# Binder design against a universal stress protein from Entomospira

The target, an Entomospira universal stress protein or possibly one domain of it: MMKITPKILVYIDGTEEALTAMRYAVYMAKIHQMELYGIHVINTKALNDLVNAKIFLQMEQAEYLNDMQADAHKHLDELIHLAERKGVPVHPLIEEGDVYKEVMHAIKQEQVDILVLGELSPIRTRRDDQHNDMERLVRNAPCSIFLVKDKKRVNHLYSSI

The starting minibinder: MSAARMYDRLVRRLFERGLISEIEEDDDDDDVSITVDFSDSLDPDIRRFIYRKLLALARRRRR

Predicted complex (target, then binder):
């Protein structure tokens, strides 16, 4: 009999909320014997939009991209280290482009069963805070979604295994 | 280029373009935070992208 292993994908954006989601994803993969994927998207769409609008200078683009690429590796390394402590293998994905499109593509390509998202990391501004990519993922992803909350409880669950 | 130079250039340009009207930095031994008043004309996802970049640069330059 062929075993079907559920696949869980955590979206990683370098925020504390994403770190909580990463701990939860490792916990879930361990206790339910799921295949763990982690994705970070280097948001070159936003970078290119800012350069095209002349908010960022074209001569700065390579510097920003280099920083974003280095950060991507650091963020995925964090997931790998969290998972290694618990004996959970990780399939790391680094993509470049539009955050929404790349996450949607990965879900379809890898046949992901569960997408794990952290809370929207607040920014400090005087206007309403929105995140269109996250809202679109929640609405449109062709799989189940866990929105991970309660950092203290998640840290406790992760530590318990 | 240093995180401090990147931060200063980005802030100056945002002010020059009227894309922000105020930025406040609050710094202590354990944490750096910023508050940014963005123009209503900026797309929310772009505001968030800029905010996250400014915060990351501010944190990096402390090192």

All structures and outcomes described here were computed, and none has been tested by experiment.

## The binder's second strand and the target's loops

The first variant carried p.Phe38Val, and its predicted affinity seemed about the same as that of the parent, the best design so far. Phe38, on the binder's second strand, had only grazed target Thr125 and Arg127, and valine still brushed Thr125. The ring probably contributed little, and the starting design remained the parent.

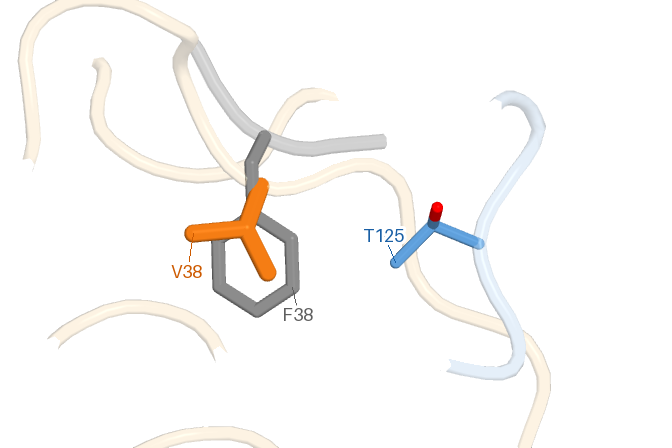
The p.Phe38Val replacement beside target Thr125, with the old side chain in gray, the new one in orange and target residues in blue. The close-ups each come from a single predicted structure, whose polar contacts are dashed; the description keeps to bonds found in a majority of the models.

With p.Leu19Gln, p.Val36Ala and p.Leu42Val together, predicted binding probably persisted unchanged, and the parent was retained. In the binder's loops, Gln19 lay against target Ile55 as leucine had, while position 42 had no lasting contact either way. Ala36 preserved the strand's hydrogen bonds to target Arg124 and Thr125. These used the binder's backbone, which may explain why a smaller side chain sufficed.

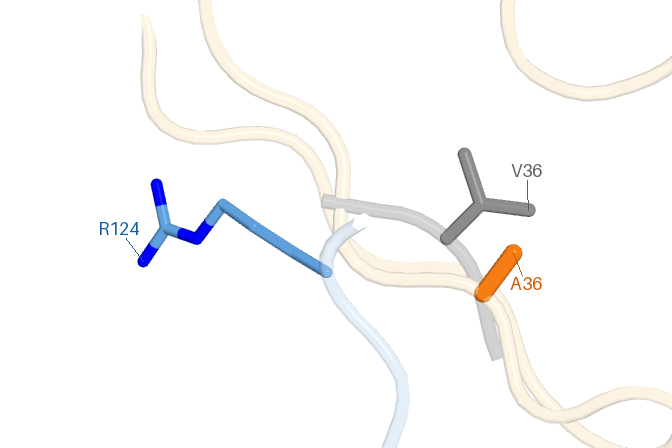
The p.Val36Ala replacement beside target Arg124.

The computed verdict on p.Arg13Met was destabilizing for binding, so it was dropped. From the binder's first helix, Arg13 had hydrogen-bonded to the backbone of target Ile55, rested against Ile55 and Leu57, and formed a salt bridge with Glu60. Methionine only leaned on target Phe56. Although binder Arg17 took over the polar contacts, the site appeared to prefer a long, positively charged hydrogen-bond donor at position 13.

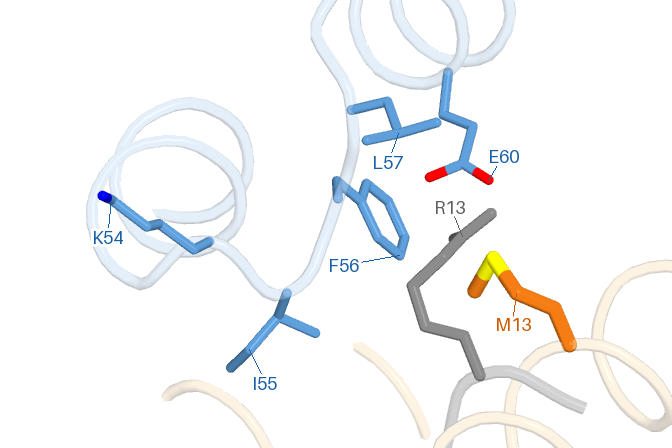
The p.Arg13Met replacement with target Lys54, Ile55, Phe56, Leu57 and Glu60.

The p.Leu42Asp variant seemingly matched the parent in predicted affinity and was not adopted. Neither side chain at this binder loop position engaged the target consistently, which probably explained why even a new charge was tolerated.

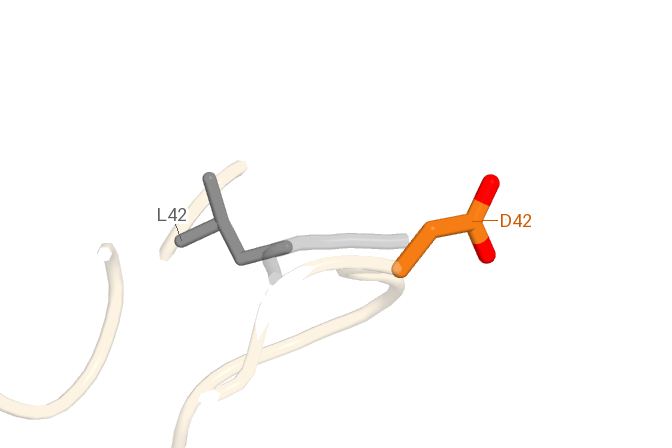
The p.Leu42Asp replacement, with the old binder overlaid on the new pose and no target residue near enough to draw.

## The binder's second helix and its surroundings

For p.Asp45Ser, predicted binding deteriorated, and the parent stood. Asp45, near the start of the binder's second helix, had lain against target Asn132 and hydrogen-bonded to its backbone, despite the like charge of target Asp133 nearby. The serine variant could not be placed reliably, so its contacts were unknown. A short hydroxyl side chain may have been a poor substitute for a carboxylate accepting a backbone hydrogen bond.

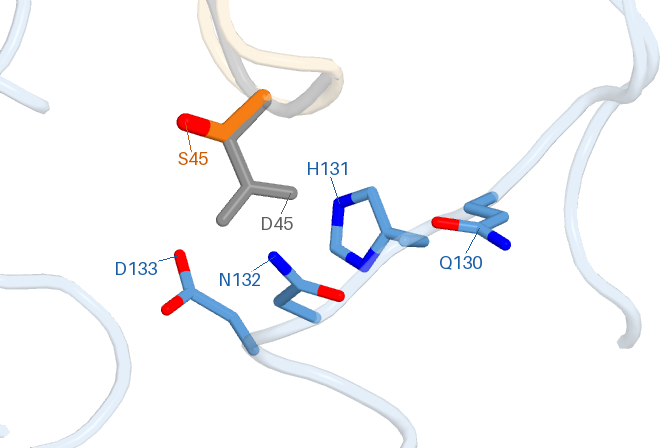
The p.Asp45Ser variant overlaid on the earlier pose, with target Gln130, His131, Asn132 and Asp133.

The p.Ile46Gln replacement was computed to be roughly neutral and was left behind. Binder Ile46 had nestled against target Ala46 and Leu50. Glutamine kept only Leu50, while binder Ile50 gained contact with target Phe56. The position seemed able to take a polar group on a sufficiently long side chain.

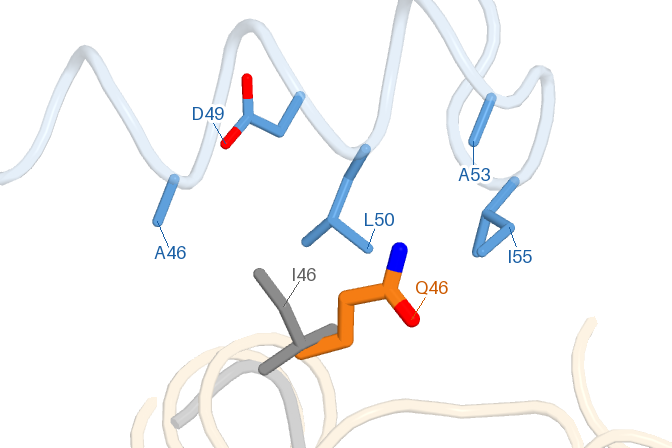
The p.Ile46Gln replacement facing target Ala46, Asp49, Leu50, Ala53 and Ile55.

Combining p.Arg17Ser with p.Arg60Gln apparently left modelled affinity at the parent's level, and neither was kept. Binder Arg17 had hydrogen-bonded to the backbone of target Lys54, whereas serine sat against Ile55. In the second helix, Gln60 gave up arginine's salt bridge with target Asp67. The binder also took a different pose, so the tie said little about either original contact.

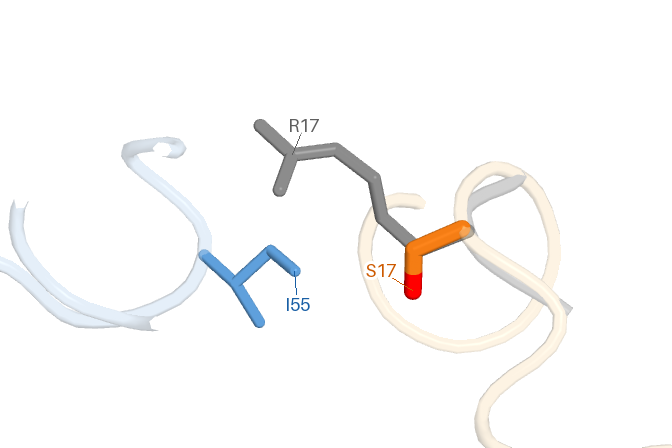
The p.Arg17Ser replacement near target Ile55, with the old binder overlaid on the new pose.

For p.Phe49Tyr, binding was predicted to weaken, and the variant was discarded. Binder Phe49 had sat among target Asn43, Ala46, Leu47, Leu50, Phe56 and Met68, a largely hydrophobic pocket. No trustworthy pose emerged with tyrosine. Its extra hydroxyl may have lacked room or a hydrogen-bond partner, making it costly to bury.

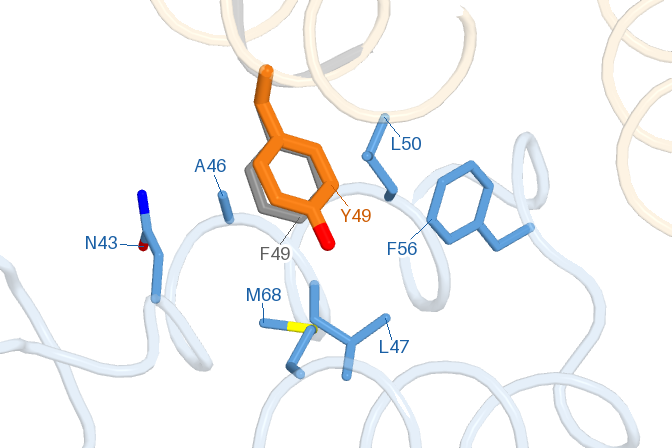
The p.Phe49Tyr variant overlaid on the earlier pose, among target Asn43, Ala46, Leu47, Leu50, Phe56 and Met68.

The pair p.Arg52Asn and p.Ala56Asn was predicted to stabilize binding, and this variant became the parent. In the second helix, Arg52 had hydrogen-bonded to target Ser121 and the backbone of Pro122, while Asn52 made no lasting contact. Asn56 just reached target Asp71, with which binder Arg60 gained a salt bridge. These contacts did not clearly explain the gain, and neither replacement could be credited alone.

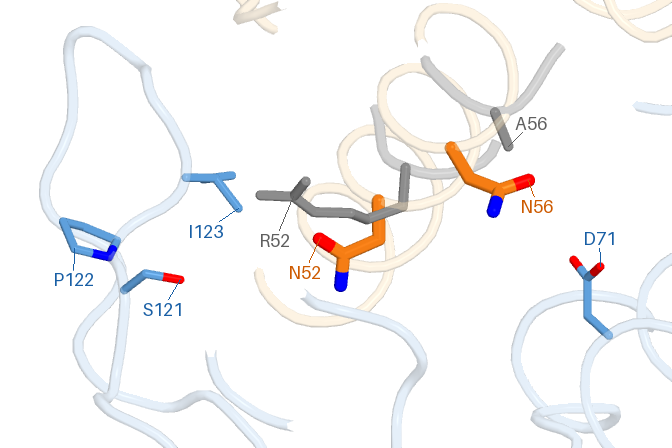
The p.Arg52Asn and p.Ala56Asn replacements with target Asp71, Ser121, Pro122 and Ile123.

## Around target Phe56, Arg126 and Asn132

The p.Leu10Phe variant seemed to have lower predicted affinity than the new parent and was set aside. Leucine and phenylalanine both met target Phe56 from the binder's first helix, but binder Lys53 lost its contact with target Tyr64. The ring may have been too bulky for this spot, although the contacts did not establish that.

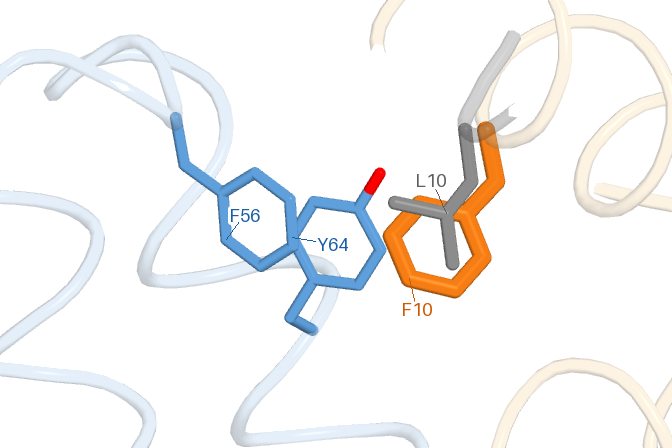
The p.Leu10Phe replacement near target Phe56 and Tyr64.

With p.Arg13Tyr and p.Ile46Thr, predicted binding deteriorated sharply, and both were rejected. The variant had no dependable pose. Tyrosine could not reproduce binder Arg13's salt bridge with target Glu60, and threonine offered less nonpolar surface to target Ala46 and Leu50. The earlier methionine result cast suspicion on losing Arg13, but the blame could not be divided.

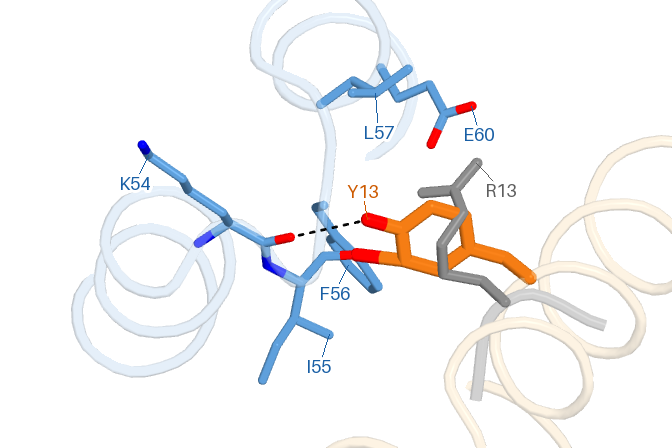
The p.Arg13Tyr replacement with target Lys54, Ile55, Phe56, Leu57 and Glu60.

The computed verdict on p.Asp45Gly was destabilizing, leaving the parent in place. Here binder Asp45 had rested against target Asn132 and hydrogen-bonded to the backbone of Asp133, whereas glycine only skimmed His131. As with serine, losing the carboxylate was a plausible cause, and glycine may also have loosened the helix.

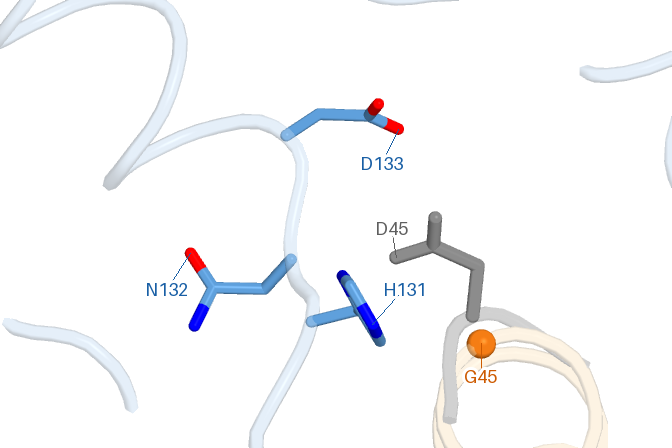
The p.Asp45Gly replacement beside target His131, Asn132 and Asp133.

The p.Glu22Ala variant appeared level with the parent in predicted affinity and was not carried forward. Glu22, on the binder's first strand, had formed a salt bridge with target Arg126 in the starting design but hardly reached it in this parent. Alanine lost that marginal contact, apparently at little cost.

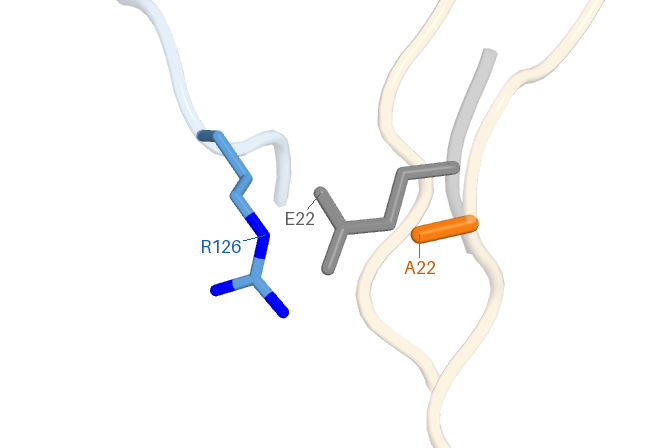
The p.Glu22Ala replacement near target Arg126.

For p.Asp45Arg, binding probably declined according to the prediction, and aspartate stayed. A positive charge might have been expected to suit nearby target Asp133. However, arginine lost the Asn132 contact and the backbone hydrogen bond, and lay near the like charge of target Arg136. Taken with serine and glycine, this suggested that aspartate's backbone bonding outweighed any repulsion from Asp133.

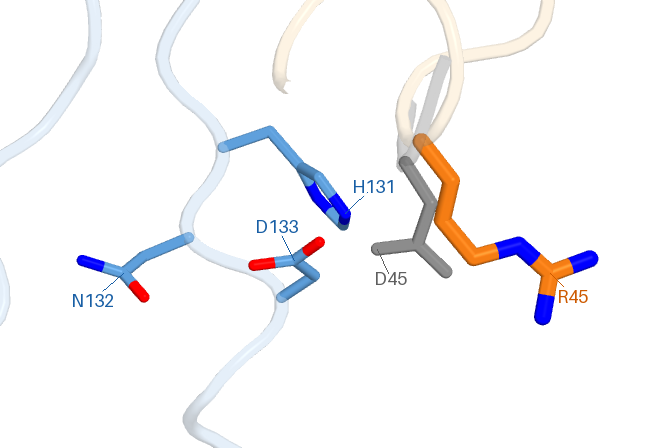
The p.Asp45Arg replacement with target His131, Asn132 and Asp133.

## The binder's first helix and the adjoining loop

The p.Leu10Ile replacement was computed to stabilize binding and entered the parent. Isoleucine kept leucine's contact with target Phe56 and added Tyr64, which binder Arg9 now also touched and hydrogen-bonded to. The contact between binder Lys53 and target Tyr64 vanished, as it had with phenylalanine, so that loss could not account for their opposite outcomes. A compact, branched shape probably fitted the aromatic pair better.

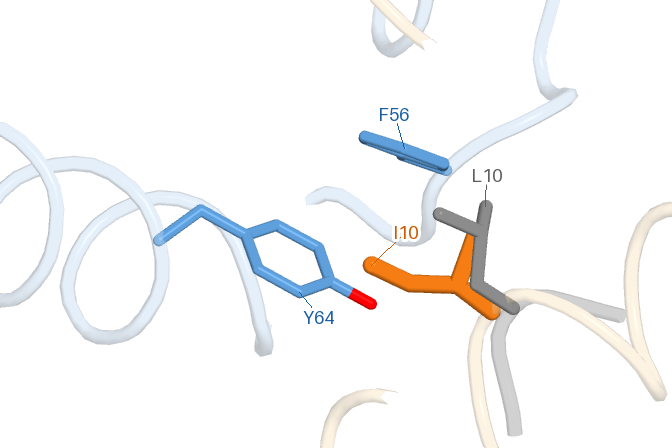
The p.Leu10Ile replacement near target Phe56 and Tyr64.

The p.Arg17Lys variant seemingly exceeded its parent in predicted affinity and succeeded it. Lysine retained both the positive charge and the hydrogen bond to the backbone of target Lys54, while binder Arg13 regained its bond to the backbone of target Ile55. The slimmer lysine tip may have left Arg13 more room.

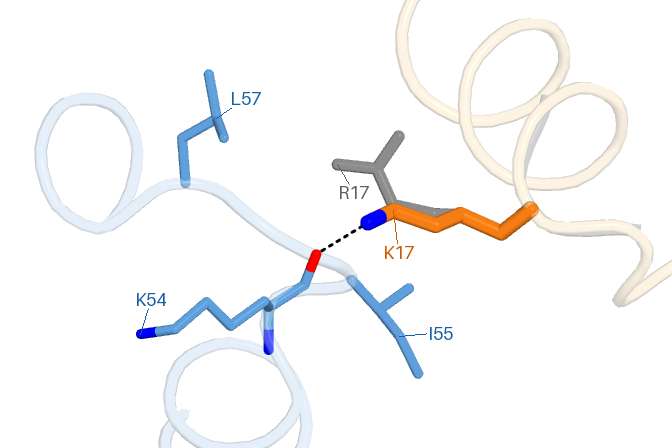
The p.Arg17Lys replacement with target Lys54, Ile55 and Leu57.

For p.Leu19Lys, modelled binding stayed about the same, and leucine was retained. Lysine still lay against target Ile55, although binder Arg13 lost its hydrogen bond to that residue's backbone. As with glutamine earlier, the carbon stem of a polar side chain seemed enough at this loop position.

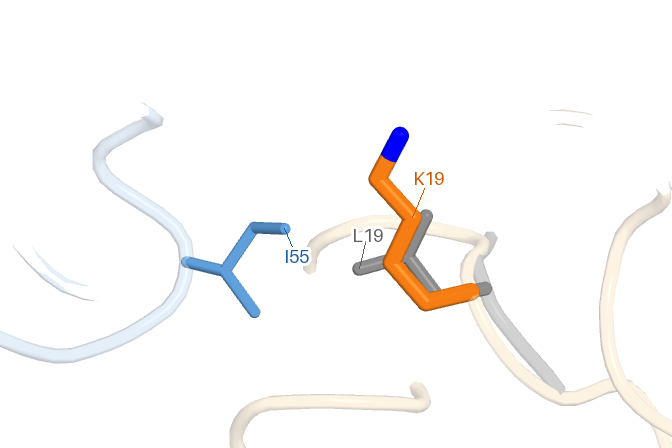
The p.Leu19Lys replacement beside target Ile55.

## Both binder helices and the target helix bearing Tyr64

Together, p.Arg9Gly and p.Leu57Phe were predicted to be strongly destabilizing, and the parent was kept. Glycine removed binder Arg9's salt bridges with target Glu60 and Glu63 and its hydrogen bond to Tyr64. In the second helix, Leu57 had only brushed target Asp67, and phenylalanine found no stable partner. The pose shifted, and binder Lys17 and Ser33 lost their hydrogen bonds to target Lys54 and Arg124, respectively. This variant alone could not show which replacement was responsible.

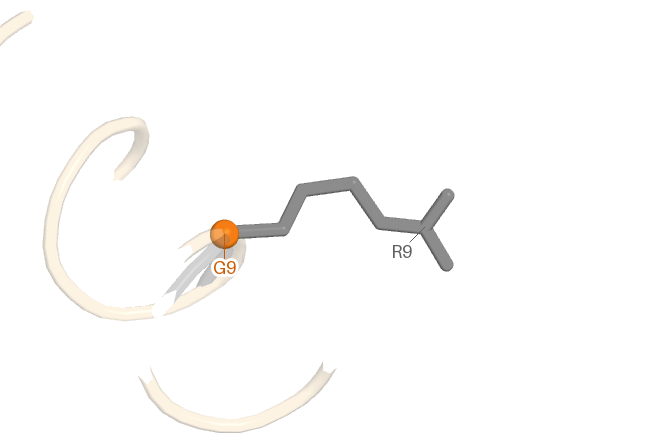
The p.Arg9Gly replacement, with the old binder overlaid on the new pose and no target residue within drawing range.

The variant combining p.Arg9Gly, p.Ile46Leu and p.Lys53Ala appeared to have higher predicted affinity than the parent and was adopted. Gly9 again made no lasting contact. Binder Leu46 kept target Ala46 and Leu50 and added Asp49, while binder Ala53 met target Tyr64 in place of lysine's salt bridge with Asp67. Binder Met1 and Met6 also settled against target Glu60, though Met6 and Ile10 lost Tyr64.

New nonpolar contact may have offset the lost salt bridges, but no single replacement was isolated. Losing Arg9 was evidently tolerable in this setting, which pointed to Phe57, or its pairing with Gly9, in the preceding decline.

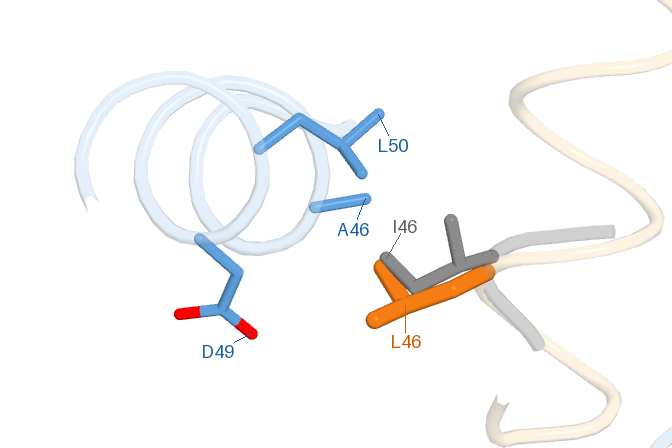
The p.Ile46Leu replacement facing target Ala46, Asp49 and Leu50.

## The whole interface

That last variant was the best overall, with a confidently modelled interface and far better predicted binding than the starting design. It carried p.Arg9Gly, p.Leu10Ile, p.Arg17Lys, p.Ile46Leu, p.Arg52Asn, p.Lys53Ala and p.Ala56Asn.

Its sequence was: MSAARMYDGIVRRLFEKGLISEIEEDDDDDDVSITVDFSDSLDPDLRRFIYNALLNLARRRRR

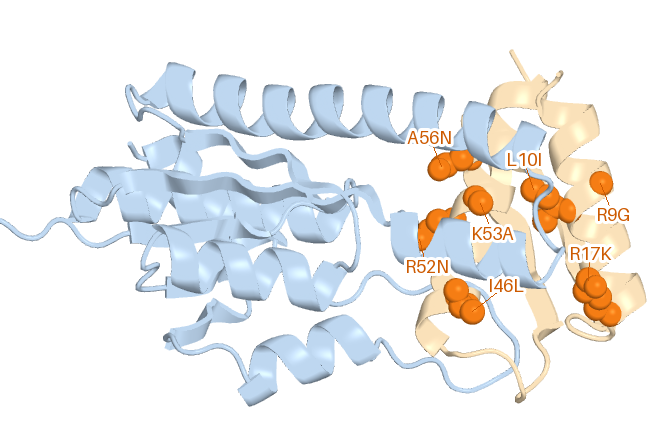
The final complex, with the target in pale blue, the binder in pale orange and side chains that differ from the start as orange spheres.

The predictions favored a hydrophobic center, with binder Phe49 in the pocket lined by target Leu47, Leu50, Phe56 and Met68, and isoleucine at binder position 10 against target Phe56. Binder Leu46 and Ala53 extended this surface, though their support came only from a combined variant.

Around that center, the predictions favored polar side chains that reached the target's backbone: binder Arg13 at target Ile55, with a salt bridge to Glu60; binder Lys17 at the target's Ala53 to Ile55 stretch; and binder Asp45 at target Asn132 and Asp133. The binder's second strand bonded to the target's Arg124 to Arg127 loop, partly through its backbone. Binder Arg48 and Tyr51 also held that region but were never varied. Binder positions 19, 22, 36, 38 and 42 tolerated the replacements tried.

The predictions argued against a hydroxyl on binder Phe49, phenylalanine at position 10, uncharged replacements for Arg13, and serine, glycine or arginine in place of Asp45. They also disfavored pairing Gly9 with Phe57.